A tryptophan on one of the target's strands was the most distinctive residue of the site, its broad ring surrounded by leucines, polar side chains and acids. The target was a DUF2997 domain-containing protein from Olivibacter, possibly a single domain of it, and the binder was an antibody Fv, numbered sequentially along VH and VL. Every structure and effect described here came from computation rather than measurement.

Target: MPSFEIEAIINGIPQKVTVKTEETTDGVPYYVCSIAGEQVSEIRNDIDDTWLQLWGNLDKQSVKSIGEEIEKVHH

Starting design: VH: EVQLVQSGAEVKKPGSSVKVSCKASGYTFSNLVIHWVRQAPGQSLEWIGYINTGNGNTDYNQKFKNRATLTVDNPTNTAYMELSSLRSEDTAFYYCVNQRGRSGYWGQGTLVTVSS VL: DIQLTQSPSTLSASVGDRVTITCRASESINEDLILLITWFQQKPGKAPKLLMYALSILASGVPSRFSGSGSGTEFTLTISSLQPDDFATYYCQQDYYFLWSFGQGTKVEVK

A model of the two together, with the target as the first chain:
């Protein structure tokens, strides 16, 4: 899957985030998020459009900000 | 490669304070949540609290809220955990932890011994 | 305020056995809470090592004999065929928006 870039609010600061789509071994998609080449989170959209951090180091507001920007890319 | 290197072992008397450092390398520090966890010898893991290095926000396990203080020094990429009013029950290994990448990163641990 | 209780506290097993460890979360005030369970392995004198996160995703370098599952308030870690390297203490951990809770641990020891 190709990567793309978004701009999201991370810990209160606008940041350029690189997003790569990956899948679990049973085919469930999730998003690997990196800042300046370093992974900061793995997140997933849930069925009610909530965004969950599967693994990572971001707060709830940061995860939501990334999720909203990913939604804009996909429509 | 991300590394968390902690300060050396400490021997303290009851009623005093200890400040453990955790220096991070191999990544940008400003975008990290640093957790602190302790483990008394032969005992279970116990969460102390976290600090968000990007905005300075902290939260603590209620057990430690009156005695623990988490801080960071972003220019040196160093996080600190200070525990005051030490008791013998505070004798434990203290770890800083960062959940980054698919392996997570734990400091090597700092033994704090509290004895009279 | 989620408490995690592991069972059993100690488990005696032989190489080749199928081992199952259970982590049970206390029912909290929020019935719609989605619990993401992380598992750690710890050997004496070492810091805990990440084994698995998000219920079932293996950490880097963890062999496929480890698996995880669960929903609601009950979660399991399974080792399909125990190996000598697997004798250790296992901790479950819940991360609820940076608020951590640990189970009390399950020691897997030689029978």
């Amino acid at each position: 899957m190709p990567s793309f870039e978004i701009e999201a609010i991370i810990n209160g600061i606008p940041q350029k985030v690189t997003v790569k789509t990956e899948e679990t071994t049973d085919g469930v998609p999730y998003y690997v998020c990196s800042i300046a080449g370093e992974q900061v989170s793995e997140i997933r959209n849930d069925i009610d459009d909530t965004w969950l951090q599967l693994w990572g180091n971001l707060d709830k507001q940061s995860v939501k900000s990334i999720g909203e920007e990913i939604e804009k890319v996909h429509h | 490669e991300v590394q968390l290197v902690q300060s050396g072992a400490e021997v303290k008397k009851p009623g005093s304070s200890v400040k453990v450092s955790c220096k991070a390398s191999g990544y940008t520090f400003s975008n990290l949540v640093i957790h602190w966890v302790r483990q008394a010898p032969g005992q279970s893991l116990e969460w102390i609290g976290y600090i968000n290095t990007g905005n300075g926000n902290t939260d603590y396990n209620q057990k430690f809220k009156n005695r623990a203080t988490l801080t960071v020094d972003n220019p040196t990429n160093t996080a600190y955990m200070e525990l005051s009013s030490l008791r013998s029950e505070d004798t434990a290994f203290y770890y800083c932890v960062n959940q980054r990448g698919r392996s997570g990163y734990w400091g090597q641990g700092t033994l704090v011994t509290v004895s009279s | 305020d989620i408490q995690l209780t592991q069972s059993p506290s100690t488990l005696s097993a032989s190489v080749g056995d199928r081992v199952t460890i259970t982590c049970r979360a206390s029912e909290s005030i929020n019935e719609d809470l989605i619990l993401l369970i992380t598992w750690f392995q710890q050997k004496p004198g070492k810091a805990p090592k990440l084994l698995m996160y998000a219920l079932s995703i293996l950490a880097s370098g963890v062999p496929s004999r480890f698996s995880g599952s669960g929903s609601g308030t009950e979660f399991t870690l399974t080792i399909s065929s125990l190996q000598p390297d697997d004798f250790a203490t296992y901790y479950c951990q819940q991360d609820y928006y940076f608020l951590w809770s640990f189970g009390q641990g399950t020691k897997v020891e030689v029978k």

In the starting model, VH Gln99 and Gly101 and VL Leu50 and Tyr53 surrounded that tryptophan, target Trp55. VH Arg100 and Arg102 paired with target glutamates, while CDR-L3 lay along target residues 57 to 60.

## Mutations in four loops

The first mutant combined VH Thr28Val, Gly54Val and Gln99Glu with VL Phe98Arg. Thr28 had made a backbone hydrogen bond to target Glu38, and Gly54 had no stable contact. Gln99 had rested on target Trp55, and Phe98 against target Asn57, Leu58 and Asp59. As for this set, the binder ended up binding worse in the prediction. No reliable pose emerged, so the cause remained uncertain, though trading a packed ring for a charge may have contributed.

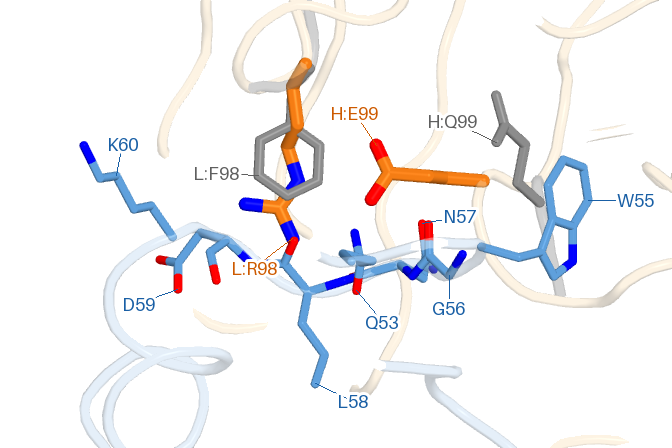
VL Phe98Arg and VH Gln99Glu are overlaid on the earlier pose near target Trp55 and Asn57 to Lys60, with old side chains gray, new ones orange and target residues blue. The close-ups each come from a single predicted structure, whose polar contacts are dashed; the text counts only contacts that most of the models share.

## The arginine facing Glu38

VH Arg100Asn and Gly104Asp were joined by VL Ile34Val. Arg100 had formed a salt bridge with target Glu38 and a hydrogen bond to the Gln39 backbone. Gly104 had grazed target Trp55, and Ile34 had packed against target Leu52. The model suggested that these mutations left affinity about where it was. Asn100 settled on Trp55, Asp104 found no lasting partner, and Val34 only brushed target Asp46. The salt bridge appeared dispensable, or its loss was offset.

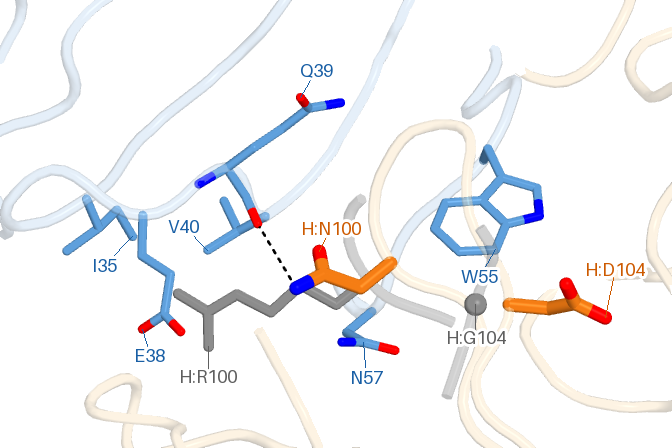
VH Arg100Asn and Gly104Asp are shown near target Glu38, Gln39 and Trp55.

## The arginine facing Glu42

This mutant carried VH Gly26Asp, Tyr27Ile and Arg102Leu. Gly26 had no regular partner and Tyr27 had skimmed target Glu38, whereas Arg102 had a hydrogen bond to target Tyr30 and a salt bridge to Glu42. Under these mutations, predicted affinity held roughly steady. Asp26 and Leu102 made only glancing contact with Glu38 and Glu42, respectively, and Ile27 made none that lasted. Exposed ion pairs compete with water, which may explain why this one seemed expendable too.

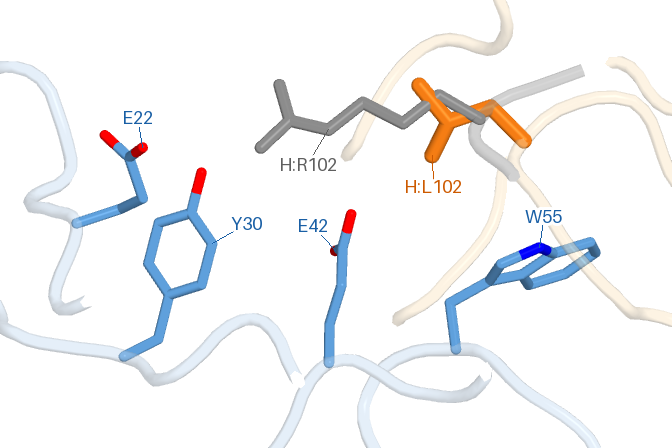
VH Arg102Leu is shown with target Tyr30, Glu42 and Trp55.

## Shifting a charge along CDR-H3

VH Gln99Arg and Arg100Asn, with VL Ile34Val, changed the residues touching target Trp55, Glu38 and Gln39, and Leu52, respectively. With this trio, the binder ended up with far better predicted binding, and it became the best design so far. Arg99 lay against Trp55 and gained a backbone hydrogen bond to target Asn57. Asn100 lightly touched Gln39 and Trp55, and Val34 kept the Leu52 contact. Arginine's flat, cationic tip suits an aromatic ring, and the second mutant had shared the other two mutations without gain. That pointed to Arg99, although it was never tested alone.

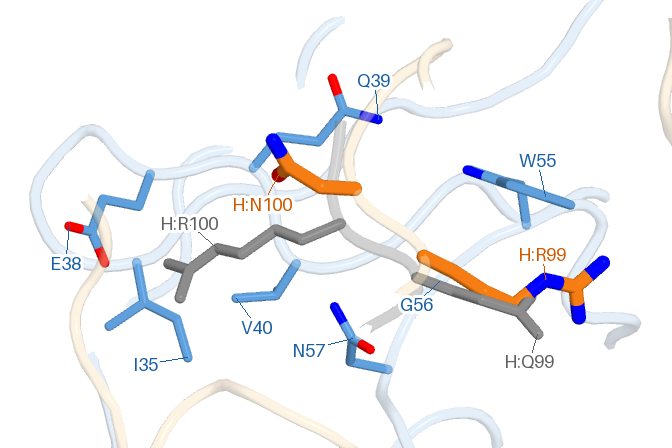
VH Gln99Arg and Arg100Asn are shown near target Glu38, Gln39, Trp55 and Asn57.

## Two phenylalanines and a leucine

VH Ser103Phe came with VL Ile37Leu and Tyr97Phe. Of the old residues, only Tyr97 had consistently met the target, at Asp59 and Lys60. The model suggested that this combination left affinity far lower than before. Phe97 kept those contacts, Phe103 grazed target Trp55, and Leu37 stayed clear, while VH Thr28 lost its bond to target Glu38. These small differences did not explain so large a fall.

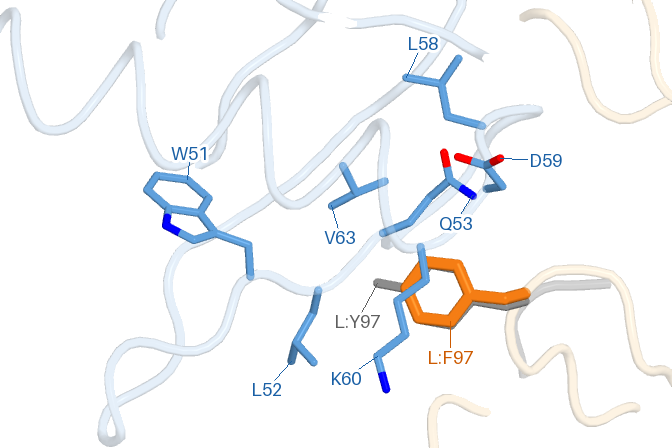
VL Tyr97Phe is shown with target Asp59, Lys60 and Val63.

## An aspartate at VH 104

VH Gly104Asp alone replaced a glycine at the fringe of target Trp55. Under this mutation, predicted affinity went up, giving a new best design so far. Asp104 packed against Trp55, VH Asn100 and Gly101 gained backbone hydrogen bonds to target Trp55 and Gln39, and VH Arg102 packed on Gln39. VH Thr28 and Val33 let go of target Glu38 and Asn57. Replacing a flexible glycine may have settled the loop, perhaps with help from Arg99, which was absent when Asp104 was first tried.

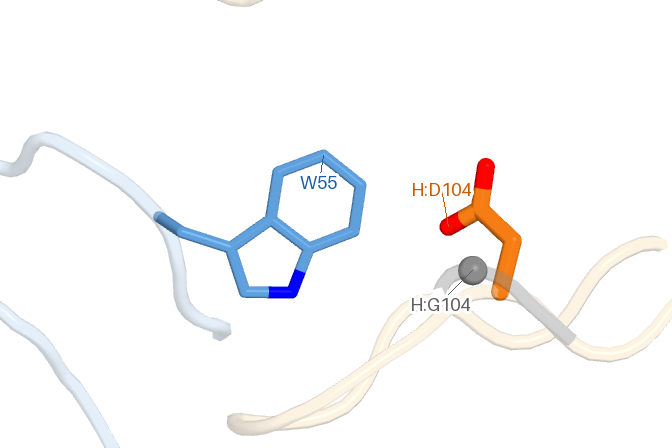
VH Gly104Asp is shown beside target Trp55.

## Framework and loops together

VH Asn100His accompanied VL Tyr53Asn, Ile57Leu and Tyr97Phe. Asn100 had bonded to target Trp55 through the backbone, and the framework residue Tyr53 had packed on Trp55 and Glu42, also hydrogen bonding to the latter. Ile57 had touched target Thr24, and Tyr97 target Asp59, Lys60 and Val63.

As for this mutant, its computed binding ended up far worse, and the pose shifted. His100 bonded to target Glu38, Asn53 kept only Trp55, Leu57 met Tyr30 and Trp55, and Phe97 added Gln53. VH Arg102 regained its salt bridge to Glu42, but VH Arg99 left Trp55 and CDR-H3 lost its hold on Gln39. The new polar contacts apparently could not make up for that disruption.

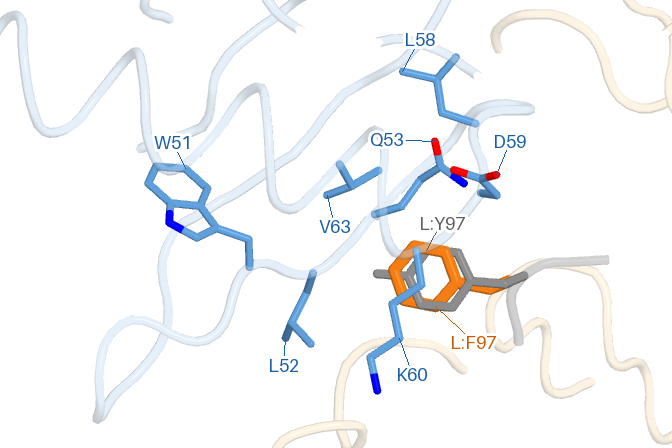
VL Tyr97Phe is shown among target Gln53, Asp59, Lys60 and Val63.

## A ring at VH 99

VH Asn31Ser and Arg99Tyr were paired with VL Tyr97Phe. Asn31 had no stable partner, Arg99 had lain on target Trp55, and Tyr97 on target Asp59, Lys60 and Val63. The model suggested that affinity was lower than before. Ser31 remained free and Phe97 kept the tyrosine's contacts, but Tyr99 merely brushed target Asn57. Despite new contacts from VH Val33 and Asn100, CDR-H3 lost its backbone bonds to Gln39 and, from Asn100, to Trp55. A rigid ring seemed a poor substitute for arginine here.

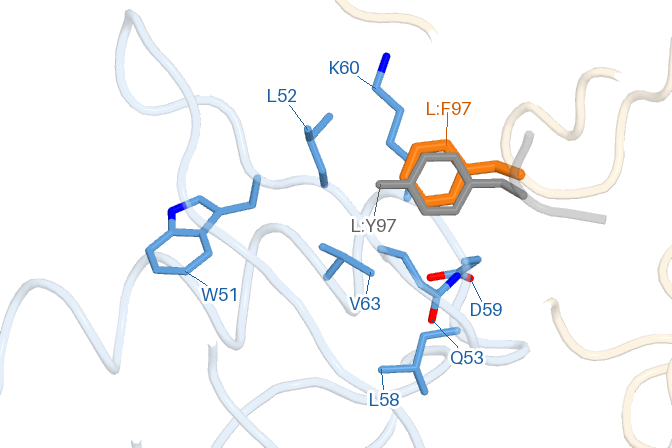
VL Tyr97Phe is shown beside target Asp59, Lys60 and Val63.

## A proline in CDR-H1

This mutant combined VH Ser30Thr, Asn31Pro and Ser103Phe with VL Tyr97Phe. Ser30 and Asn31 had no lasting contacts, Ser103 had skimmed target Trp55, and Tyr97 had covered target Asp59, Lys60 and Val63. Under these mutations, predicted affinity rose, and all four entered the best design so far.

Thr30 stayed free, Pro31 and Phe103 grazed target Asn11 and Trp55, and Phe97 also reached target Gln53. VH Phe29 gained packing on target Asn57, and VL Leu36 on target Leu52. Proline may have shaped CDR-H1 to present Phe29, but no mutation could be credited alone, and both new phenylalanines had earlier appeared in a mutant predicted to be far weaker.

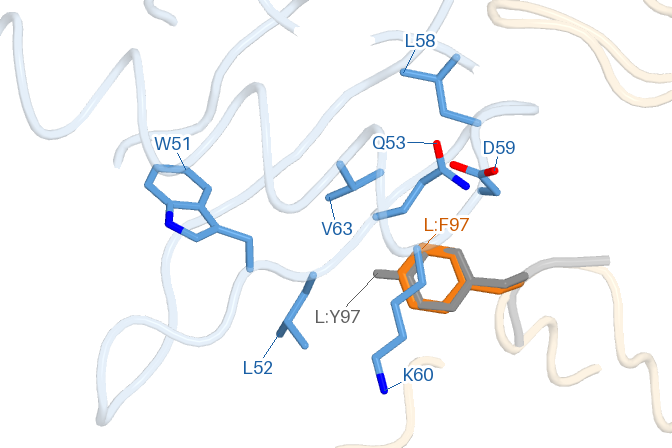
VL Tyr97Phe is shown with target Gln53, Asp59, Lys60 and Val63.

## Three glycines

VH Asn100Gly and Arg102Gly and VL Phe97Gly removed three side chains. Both VH residues had made backbone bonds to target Trp55, and Arg102 had packed on Gln39. Phe97 had spanned target Gln53, Asp59, Lys60 and Val63. The binder ended up with far worse predicted binding, in a shifted pose. The glycines made only faint contacts, and VH Phe29 left target Val40 and Asn57, although VH Val33 and Arg99 gained contacts around Asn57. Lost packing and a looser CDR-H3 were both plausible causes.

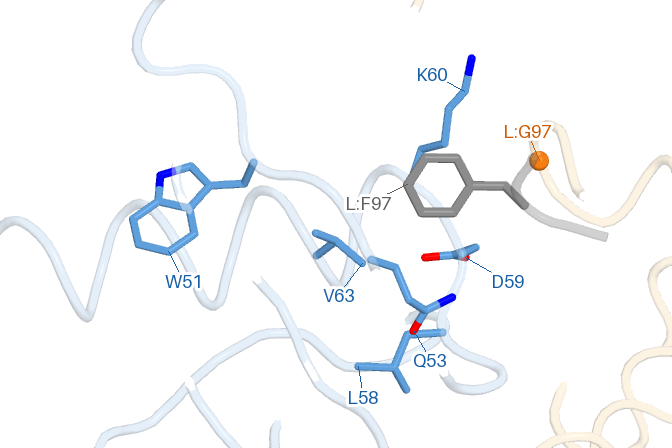
VL Phe97Gly is shown near target Gln53, Asp59, Lys60 and Val63.

## Three reversions and a proline

VH Arg99Gln and Phe103Ser and VL Phe97Tyr restored starting residues, alongside VH Asn100Pro. All three VH positions had touched target Trp55, Phe103 only lightly, while Phe97 had covered its patch from target Gln53 to Val63. The model put affinity far lower than before. The pose moved, and although Gln99 still packed on Trp55, Pro100 and Ser103 only grazed it, and Tyr97 kept just Asp59 and Lys60. Proline lacks an amide hydrogen and restricts the backbone, which may have contributed to the loss of CDR-H3's bonds to Trp55 and Gln39.

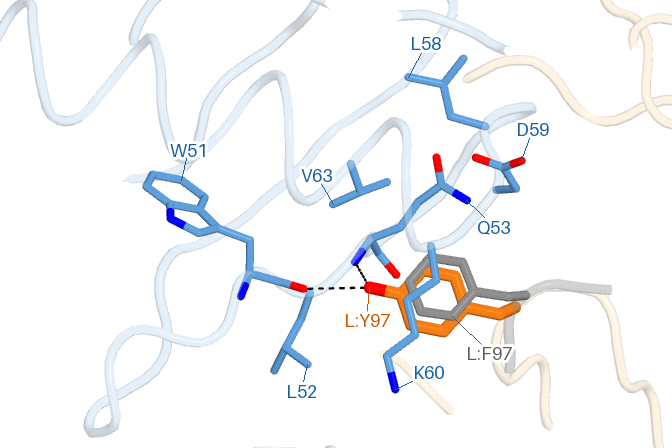
VL Phe97Tyr is shown with target Gln53, Asp59, Lys60 and Val63.

## Two glutamates and an asparagine

VH Phe29Glu and Arg102Glu came with VL Asp95Asn. Phe29 had nestled among target Ile35, Val40, Asn57 and Leu58, Arg102 had engaged target Gln39 and Trp55, and Asp95 had brushed target Gly56. Under these mutations, computed affinity fell steeply. Glu29 only skimmed target Glu38, Glu102 kept Gln39 but lost the Trp55 bond, and Asn95 had no steady partner. A carboxylate probably suited neither Phe29's largely hydrophobic patch nor the acidic surface nearby.

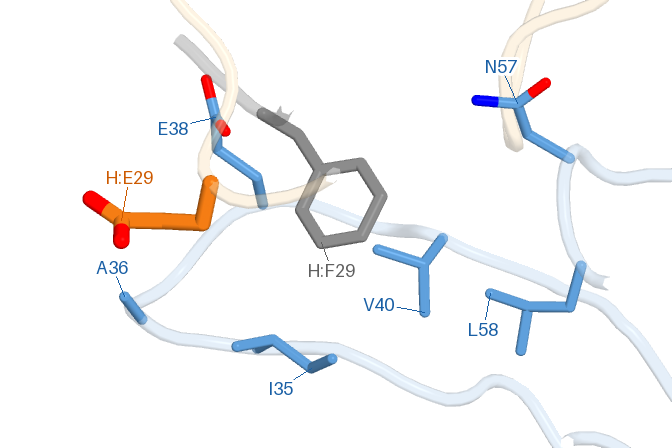
VH Phe29Glu is shown near target Ile35, Glu38, Val40, Asn57 and Leu58.

## Changes across both third loops

VH Asn100Gln, Arg102Ser and Asp104Tyr altered three residues that had engaged target Trp55, and VL Phe97Gly removed the ring lying on target Gln53, Asp59, Lys60 and Val63. As for this combination, the binder ended up far weaker in the prediction. No dependable pose was found, so it could only be inferred that disturbing both patches was too much.

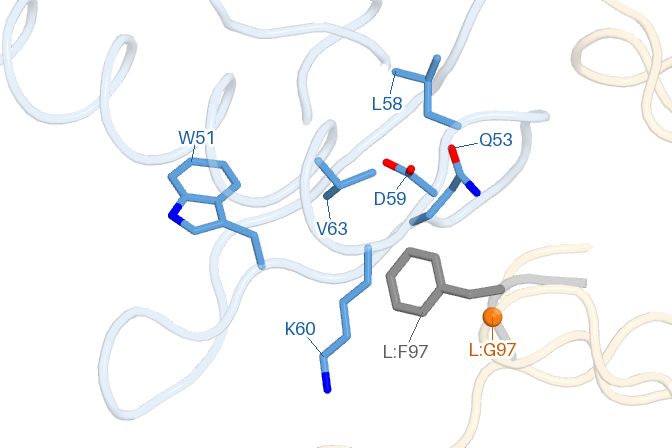
VL Phe97Gly is overlaid on the earlier pose near target Gln53, Asp59, Lys60 and Val63.

## Exchanging valine and phenylalanine

VH Val33Phe and Phe103Val changed residues that had lightly touched target Asn57 and Trp55, respectively, while VL Phe97Val shortened the side chain against target Lys60 and its neighbors. The model suggested that these exchanges left affinity far lower. The pose was again too uncertain to read, leaving crowding at VH 33 and lost packing at VL 97 as possibilities.

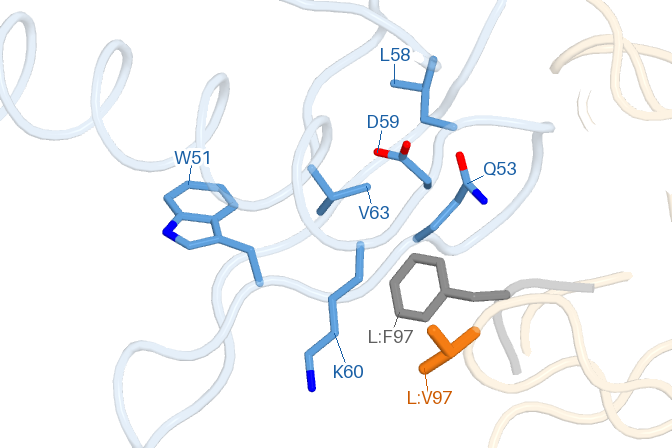
VL Phe97Val is shown near target Gln53, Asp59, Lys60 and Val63.

## Leucine at VL 97

VL Phe97Leu alone replaced the ring on target Gln53, Asp59, Lys60 and Val63. Under this mutation, predicted affinity dropped sharply. Leu97 only grazed Lys60, VL Tyr96 lost its hydrogen bond to that lysine, and VH Phe29 lost target Asn57. Hydrophobicity alone seemed insufficient, and the patch probably needed a ring's reach and flat face.

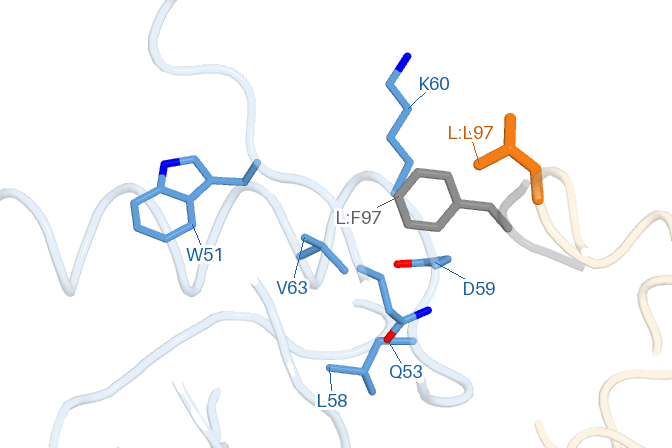
VL Phe97Leu is shown with target Gln53, Asp59, Lys60 and Val63.

## Aspartate at VL 97

VL Phe97Asp put a negative charge in place of the same ring, next to target Lys60. The binder ended up with far worse predicted binding. Asp97 packed on Lys60 and hydrogen bonded to its backbone, but formed no salt bridge and gave up target Gln53, Asp59 and Val63. The polar contact apparently did not repay the lost packing.

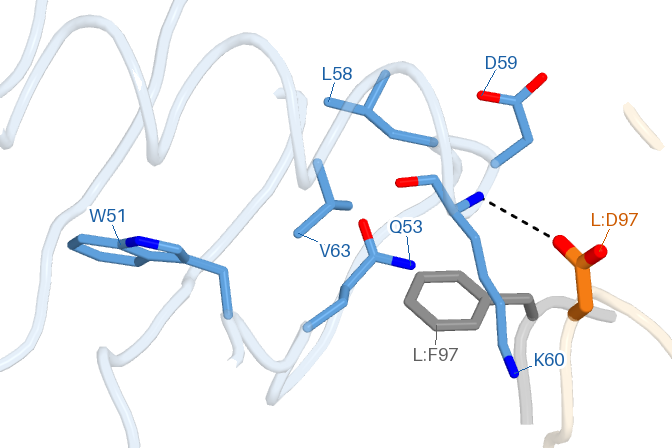
VL Phe97Asp is shown beside target Asp59, Lys60 and Val63.

## What the predictions favored

The best design overall was the ninth mutant, which had a confidently modelled interface and far better predicted binding than the start. It carried VH Ser30Thr, Asn31Pro, Gln99Arg, Arg100Asn, Ser103Phe and Gly104Asp, with VL Ile34Val and Tyr97Phe.

Final design: VH: EVQLVQSGAEVKKPGSSVKVSCKASGYTFTPLVIHWVRQAPGQSLEWIGYINTGNGNTDYNQKFKNRATLTVDNPTNTAYMELSSLRSEDTAFYYCVNRNGRFDYWGQGTLVTVSS VL: DIQLTQSPSTLSASVGDRVTITCRASESINEDLVLLITWFQQKPGKAPKLLMYALSILASGVPSRFSGSGSGTEFTLTISSLQPDDFATYYCQQDYFFLWSFGQGTKVEVK

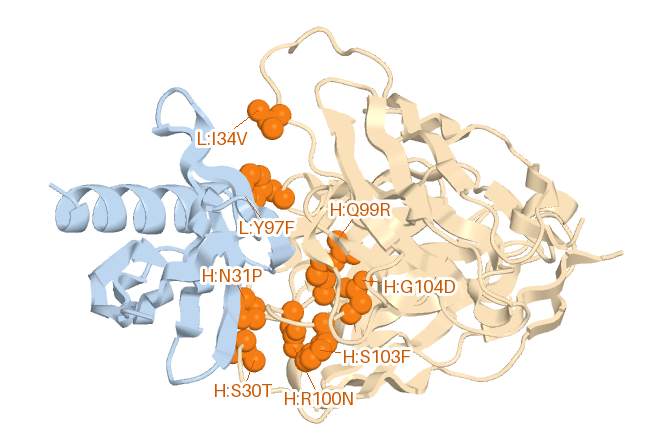
The final complex is shown with the target pale blue, the binder pale orange and the side chains that differ from the start as orange spheres.

The predictions favored a binder that enclosed target Trp55, using arginine at VH 99 and aspartate at VH 104 opposite VL Leu50 and Tyr53. Backbone hydrogen bonds from VH Asn100, Gly101 and Arg102 tied CDR-H3 to target Trp55 and Gln39, while the starting salt bridges to Glu38 and Glu42 proved dispensable in the models.

Around this center, the models favored aromatic packing: VH Phe29 on target Ile35, Val40, Asn57 and Leu58, VL Phe98 on target Asn57 to Asp59, and VL Phe97 across target Gln53, Asp59, Lys60 and Val63. VL Leu36 covered target Leu52 and Leu54, and VL Tyr96 bonded to target Lys60. The clearest thing to avoid was a smaller, nonaromatic side chain at VL 97, whether hydrophobic or acidic. Charges in place of VH Phe29 or VL Phe98, and glycine or proline at VH 100, also looked unfavorable, though they were tested only alongside other mutations.